# Reading an antibody interface on a Mesorhizobium ACT domain-containing protein

The binder covers a stretch of β-strands and an acidic loop on an ACT domain-containing protein from Mesorhizobium. This surface mixes small and hydrophobic side chains with exposed carboxylates. All structures and binding effects here are computed predictions, not experimental findings.

Target: MKRTDKAKPLVPTEIHVGAVEDDKGNLGILSIQTAEGILDIALDLHAADAIVNAIGTIRSKLALVES

Starting antibody Fv: VH: EVQLVESGGGLVQPGGSLRLSCAASGFTFGIYGMTWVRQAPGKGLEWVSYINPFSGKTYYADSVKGRFTISRDNSKNTLYLQMNSLRAEDTAVYYCARERILGHPRKGGVWGQGTLVTVSS VL: DIQMTQSPSSLSASVGDRVTITCQASQDISNKLNWYQQKPGKAPKLLIYDADKLETGVPSRFSGSGSGTDFTFTISSLQPEDIATYYCQQSNSYPRTFGQGTKVEIK

Backbone model:
């Protein structure tokens, strides 16, 4: 699926997680429902940690605006 | 409408070869592990092979190892089973199956209708 | 390879009865056990995964329990459409392996 630079931001309406088993452990699936469809993102532990750090930064920025 | 449709079964002599196909539609094929399971006439289920969607790593039952090869083509949404050096005991209905995404409420397991392979002189 | 042993091989029960099938693994498989239903002439259908989790669209009269080596599958109130053969399968290790099956019939 390709999105152009002029596309509206995708807005999550539901978020689900799942796993696909691997011989060295599970890979995670982050499933993001939007009005325009479902995004399925495959994550190993390293990628999941990177996303957690990125979300932490977003949360901090949002908290500064509300406080 | 998630669907899996097997094809390529038939009658083959011992020592022969067949290639089974499983055409997938209605879902994002590339994120699912895929499995072949067989069932000899009047018998129980036997797991045959699995292919991981990300690593591409393959696994086989001991009864088929070295003779059967599982593969997938994500661009064609198709799973394959190449069966070589066929024996009478390989006679079965062969099912392809999409593995469940564990924990996901709506990405469940799905099975095809099966294709019959008969190995006989 | 992990061997899976089901009991009983077959059973006959009345509509409304509670039905219990057991499955024993030859080694510890944690909670990595699935239950399948196969009606005559049809492909198998997943009912329970990871020992006790109900697959999407499966009626709540079906349940599973257990961990380690001993697992139980239960139909709380048998219905006529539940006539089938039931299989356990371990998903802890490759090769994955099925139990021998349990044929369930109505008296």
């Amino acid at each position: 699926m390709k999105r152009t630079d002029k596309a509206k931001p995708l807005v999550p309406t539901e978020i689900h997680v799942g796993a696909v088993e691997d011989d060295k452990g599970n890979l995670g699936i982050l499933s993001i429902q939007t009005a325009e469809g479902i995004l399925d993102i495959a994550l190993d532990l390293h990628a999941a940690d990177a996303i957690v750090n990125a979300i932490g930064t977003i949360r901090s920025k949002l908290a500064l605006v509300e406080s | 409408e998630v669907q899996l449709v097997e094809s390529g079964g038939g009658l083959v002599q011992p020592g022969g070869s067949l290639r089974l196909s499983c055409a997938a539609s209605g879902f994002t094929f590339g994120i699912y592990g895929m499995t072949w399971v067989r069932q000899a006439p009047g018998k129980g289920l036997e797991w045959v092979s699995y292919i991981n969607p990300f690593s591409g790593k393959t696994y086989y039952a001991d009864s088929v190892k070295g003779r059967f090869t599982i593969s997938r083509d994500n661009s064609k949404n198709t799973l394959y089973l190449q069966m070589n050096s066929l024996r009478a005991e390989d006679t079965a209905v062969y099912y392809c199956a999409r593995e469940r995404i564990l924990g996901h409420p709506r990405k469940g397991g799905v099975w095809g209708q099966g294709t019959l392979v008969t190995v006989s002189s | 390879d992990i061997q899976m042993t089901q009991s009983p091989s077959s059973l006959s029960a009345s509509v409304g009865d509670r039905v219990t099938i057991t499955c024993q693994a030859s080694q510890d498989i944690s909670n990595k056990l699935n239950w399948y239903q196969q009606k005559p002439g049809k492909a198998p259908k997943l009912l329970i995964y990871d020992a006790d989790k109900l697959e999407t669209g499966v009626p709540s009269r079906f349940s599973g329990s257990g961990s380690g080596t001993d697992f139980t599958f239960t139909i709380s109130s048998l219905q006529p459409e539940d006539i089938a053969t039931y299989y356990c399968q371990q998903s802890n290790s490759y090769p994955r392996t099925f139990g021998q099956g349990t044929k369930v019939e109505i008296k």

Numbering is sequential along each chain. Binder residues are marked VH or VL, and unmarked residues are the target's. Each trial mutates the incumbent, the best design so far, and is compared with it.

## The heavy-chain loops over the strands

Trial 1. VH Pro105 rests against His16. Is binding gained or reduced with VH P105S?

Prediction: Neither; it is about unchanged, and the incumbent stays. The serine hydrogen-bonds to His16, apparently an even trade for the proline's packing.

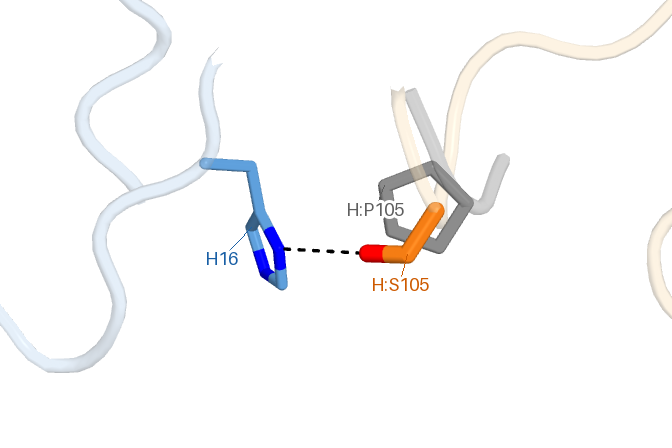
VH P105S beside His16, with the old side chain gray, the new one orange and target residues blue. Only one of the repeated predictions is pictured each time, with dashes for its possible hydrogen bonds; a bond that most other predictions lack is treated as absent in the text.

Trial 2. VH Thr28, in CDR-H1, has no steady target contact. Does VH T28H disrupt association?

Prediction: No, association is promoted, and this variant becomes the incumbent. The histidine packs against Asp40 and hydrogen-bonds to it, probably because it offers a donor with more reach than threonine.

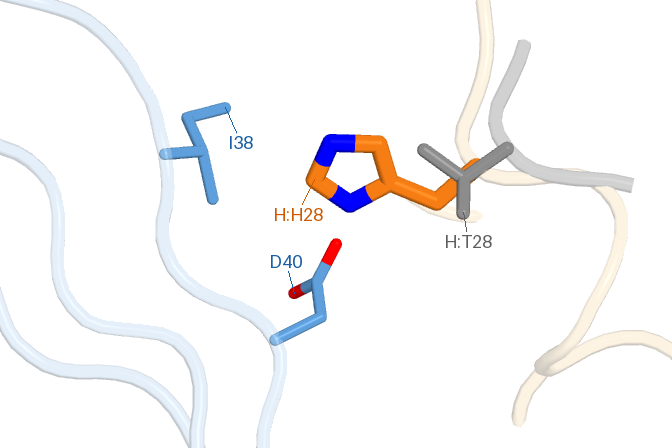
VH T28H with Ile38 and Asp40.

Trial 3. VH Ile31 touches Ile29 and Asp40, VH Phe54 covers Val20, Leu27, Ile29 and Ala42, and VH Pro105 meets His16. Does the variant with VH I31V, F54Y and P105A bind less well?

Prediction: Yes, less well. The valine and alanine only graze the target, and the tyrosine keeps just Leu27. Thinner hydrophobic packing is a likely cause, though no single mutation can be blamed.

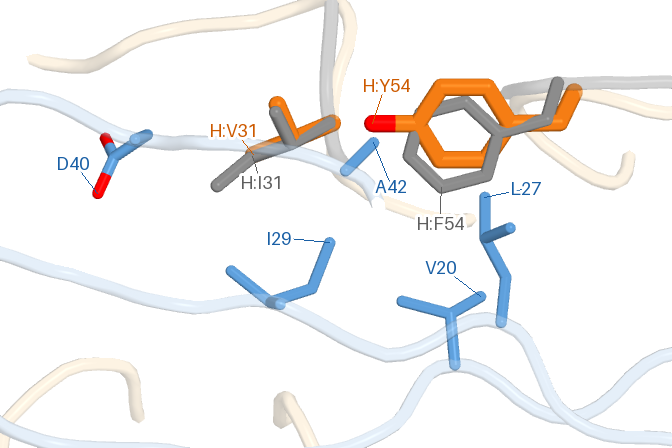
VH F54Y and I31V with Val20, Leu27, Ile29, Asp40 and Ala42.

Trial 4. VH Ile101, in CDR-H3, lies against Gly18, Ala19 and Ile29. Should we expect VH I101L to leave binding intact or change it?

Prediction: Change it, for the worse. Leucine retains only Ile29. Isoleucine branches closer to its backbone, which may suit the flat surface at Gly18 and Ala19.

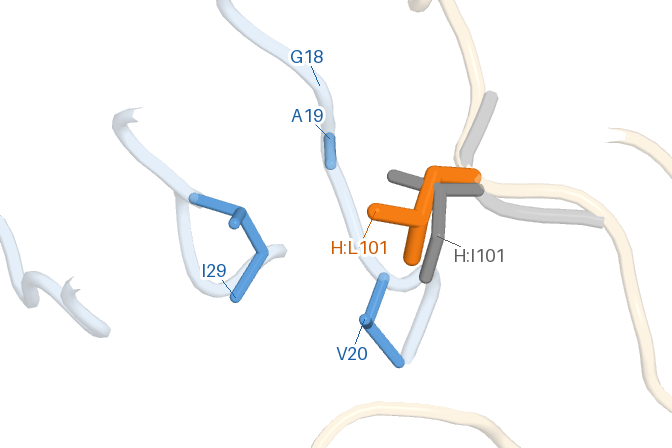
VH I101L with Gly18, Ala19, Val20 and Ile29.

Trial 5. Might VH I101H, replacing the same isoleucine over Gly18, Ala19 and Ile29, give poorer binding?

Prediction: Yes, poorer binding is expected. The histidine touches only Val20, and VH His28 loses Asp40. New polar contacts from VH Tyr50 and VL Arg96 to Glu21 do not compensate. Again, isoleucine's shape seems to matter.

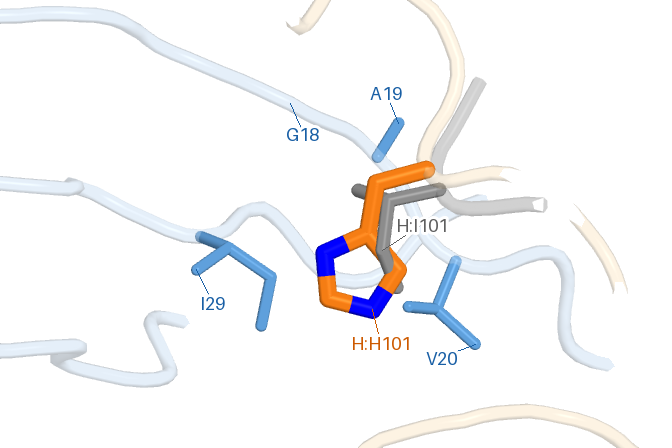
VH I101H with Gly18, Ala19, Val20 and Ile29.

## Around Ala19 and Glu21

Trial 6. VH Tyr32 has no steady contact, VH Pro53 touches Val20, and VH Leu102 packs on Glu21 while making a backbone hydrogen bond with Ala19. Do VH Y32H, P53A and L102K together push affinity up or down?

Prediction: Up, and all three carry into the new incumbent. The lysine keeps the backbone bond and forms a salt bridge with Glu21. The histidine and alanine make no steady contact, but VH Asn52 and VH Ser55 now hydrogen-bond to Asp22. Charge pairing plausibly helps, although the credit belongs to the set.

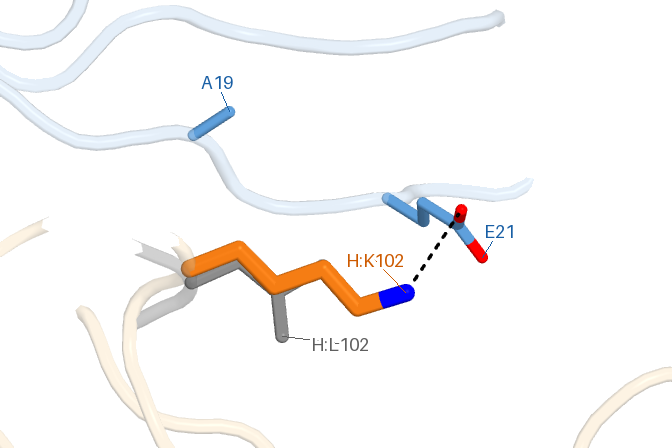
VH L102K with Ala19 and Glu21.

Trial 7. VL Asn92, in CDR-L3, makes no steady contact. Is binding gained or reduced with VL N92S?

Prediction: Neither, so the incumbent stays. The serine also makes no steady contact, which probably explains the indifference.

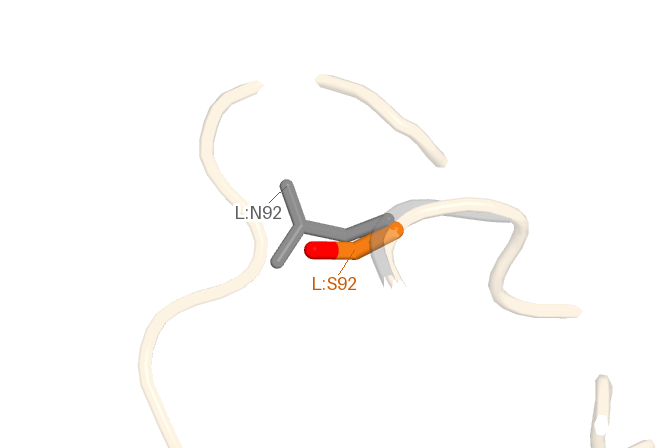
VL N92S, with no target residue near enough to draw.

Trial 8. VH Lys102 bonds to the Ala19 backbone and pairs with Glu21. Does VH K102W disrupt association?

Prediction: Yes, association is disrupted. Tryptophan keeps the backbone bond and packs on Ala19, but its bulky, neutral ring seems a poor exchange for the salt bridge.

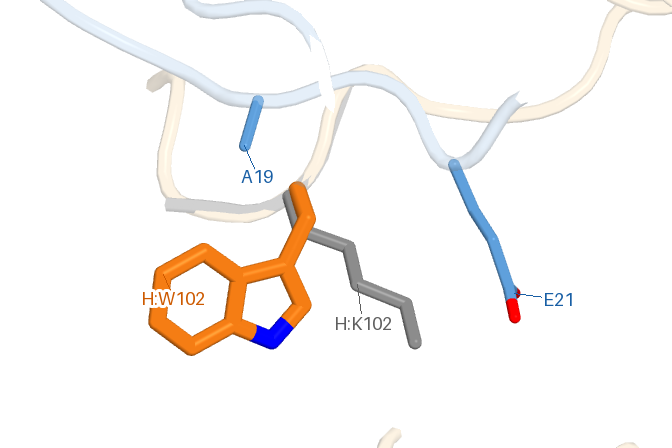
VH K102W with Ala19 and Glu21.

Trial 9. VH Tyr59 hydrogen-bonds to Asp23, VH Lys102 engages Ala19 and Glu21, and VH Gly103 skims Val17. Does the variant with VH Y59F, K102S and G103F bind less well?

Prediction: No, about as well, and the incumbent stays. The tyrosine's hydrogen bond and the salt bridge disappear, while the serine keeps the backbone bond. VH Phe103 spreads over Val17, Gly18 and Ala19, perhaps offsetting those losses.

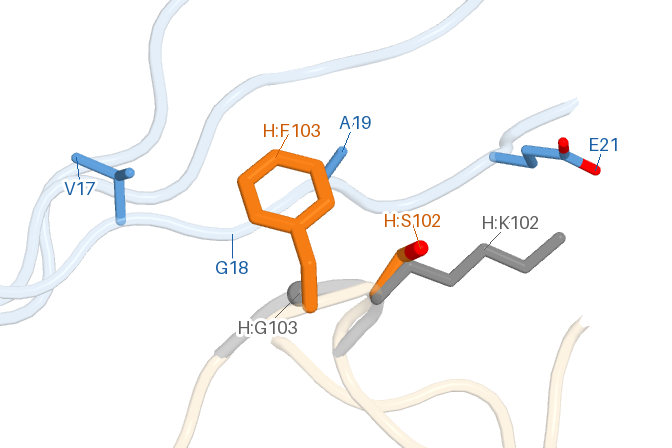
VH K102S and G103F with Val17, Gly18, Ala19 and Glu21.

## Ser31 and Asp40 on the strands

Trial 10. VH His104 packs on His16, Val17 and Ser31, and hydrogen-bonds to Ser31. Should we expect VH H104F to leave binding intact or change it?

Prediction: Change it, much for the worse. Phenylalanine adds contacts with Gly18 and Ile29 but cannot make the hydrogen bond, and VH Ile101 loses Gly18, Ala19 and Ile29. The larger ring may crowd out its neighbor.

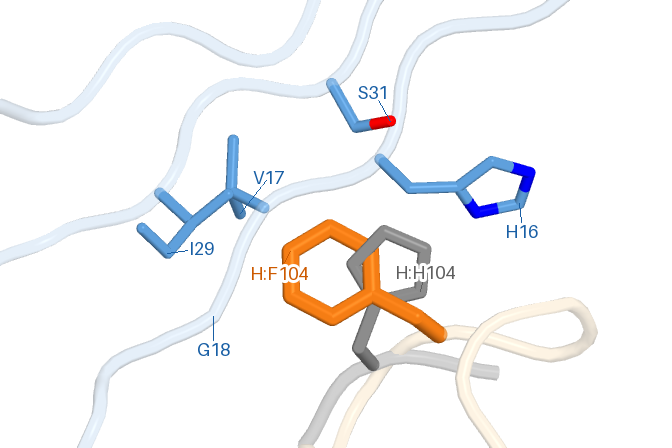
VH H104F with His16, Val17, Gly18, Ile29 and Ser31.

Trial 11. VH His28 hydrogen-bonds to Asp40. Might the VH H28F variant bind more poorly?

Prediction: Yes, far poorer binding is expected. Phenylalanine finds no steady contact, and VH Ile31 also loses Asp40. Together with trial 2, this suggests that the site rewards a donor able to reach the carboxylate, which ring bulk cannot replace.

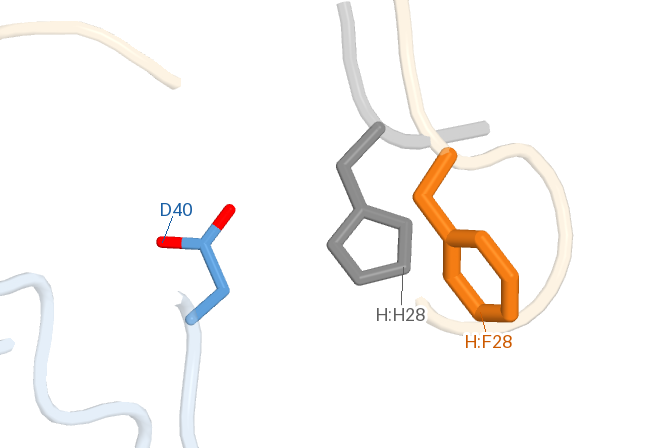
VH H28F with Asp40.

## The acidic loop and the strand face

Trial 12. VH Asn52, in CDR-H2, hydrogen-bonds to Asp22. Does VH N52D push affinity up or down?

Prediction: Up, making this the incumbent. The aspartate sits near the like-charged Asp22, yet packs against it and accepts a hydrogen bond from the Asp23 backbone. The VH Ala53 backbone now bonds to Asp22, and VH Phe54 and VH Ser55 add packing on the loop. This closer fit apparently outweighs the repulsion.

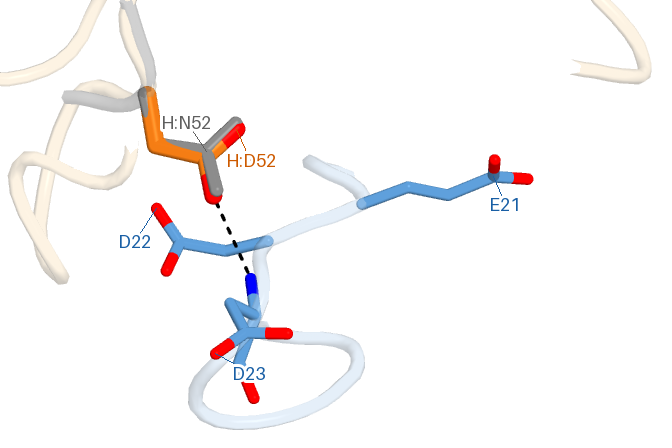
VH N52D with Glu21, Asp22 and Asp23.

Trial 13. VH Asp52 holds Asp22 and Asp23, VH Phe54 covers Asp22 and the hydrophobic patch around Leu27, and VH Lys57 forms a salt bridge with Asp23. Is binding gained or reduced with VH D52S, F54L and K57N?

Prediction: Greatly reduced. The serine hardly reaches Asp22, the leucine keeps only Leu27, and the asparagine merely brushes Lys24. Loop contacts and hydrophobic packing erode together, so their shares cannot be separated.

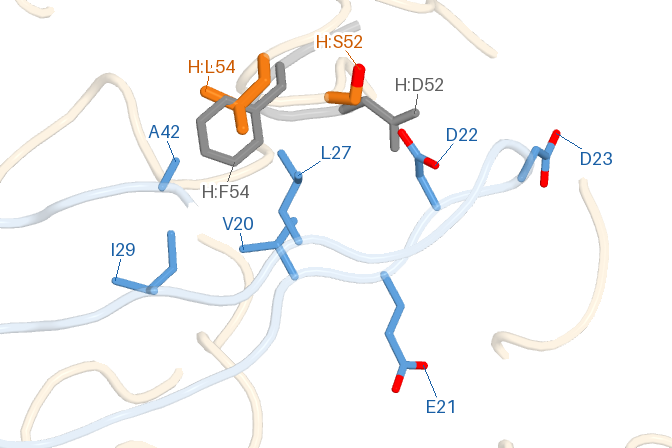
VH F54L and D52S with Val20, Glu21, Asp22, Asp23, Leu27, Ile29 and Ala42.

Trial 14. VH Phe54 covers that same patch, VH Tyr59 now only grazes Asp23, and VH His104 bonds to Ser31. Do VH F54R, Y59H and H104K disrupt association?

Prediction: Yes, severely. The variant has no reliably modelled pose, so contacts cannot explain the result. Placing flexible, charged side chains where rings had packed is one possible cause.

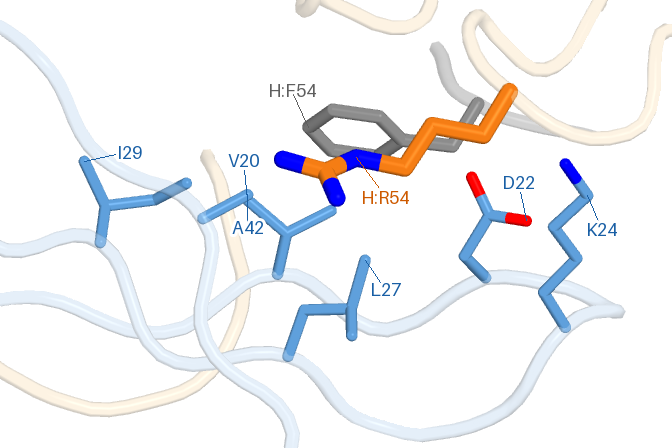
VH F54R, laid onto the earlier design's pose, with Val20, Asp22, Lys24, Leu27, Ile29 and Ala42.

Trial 15. VH Arg106 forms a salt bridge with Glu14, and both packs on and hydrogen-bonds to His16. Does the VH R106L variant bind less well?

Prediction: No, about as well, and the incumbent stays. Leucine keeps only the His16 packing, suggesting that the polar contacts add little net benefit.

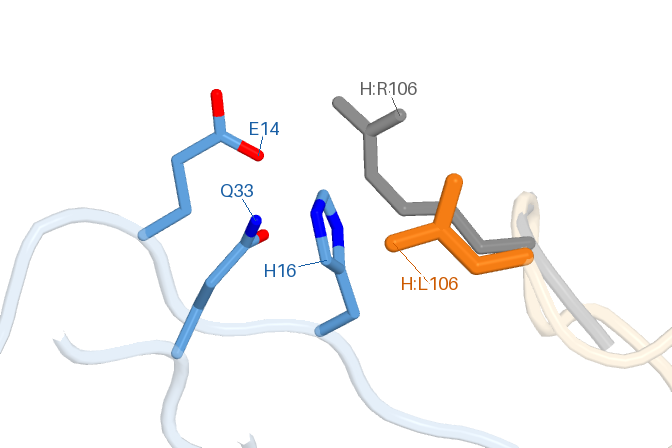
VH R106L with Glu14, His16 and Gln33.

## What the target wants

The best design comes from trial 12 and carries VH T28H, Y32H, N52D, P53A and L102K. It is predicted to bind far better than the start, with moderate confidence in the modelled interface.

Final design: VH: EVQLVESGGGLVQPGGSLRLSCAASGFHFGIHGMTWVRQAPGKGLEWVSYIDAFSGKTYYADSVKGRFTISRDNSKNTLYLQMNSLRAEDTAVYYCARERIKGHPRKGGVWGQGTLVTVSS VL: DIQMTQSPSSLSASVGDRVTITCQASQDISNKLNWYQQKPGKAPKLLIYDADKLETGVPSRFSGSGSGTDFTFTISSLQPEDIATYYCQQSNSYPRTFGQGTKVEIK

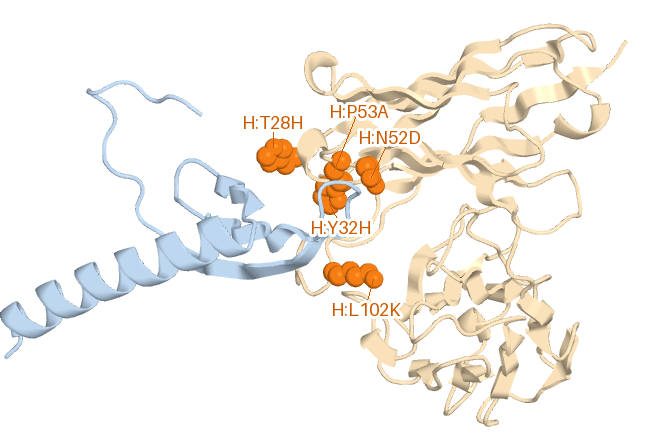
The final complex, with the target pale blue, the binder pale orange and side chains that differ from the start as orange spheres.

On the strands, the predictions favor isoleucine at VH 101 and histidines at VH 28 and VH 104, bonding to Asp40 and Ser31. They also point to phenylalanine at VH 54 over Val20, Leu27, Ile29 and Ala42, though it is only ever replaced alongside other mutations.

Toward the acidic loop, they favor aspartate at VH 52 meeting the Asp23 backbone. Lysines at VH 57 and VH 102 pair with Asp23 and Glu21, although the latter can be given up when other mutations accompany it. VH 105, VH 106 and VL 92 tolerate the single changes tried.

The predictions argue against swapping either hydrogen-bonding histidine for phenylalanine, reshaping VH Ile101, putting tryptophan at VH 102, or stripping several CDR-H2 contacts at once.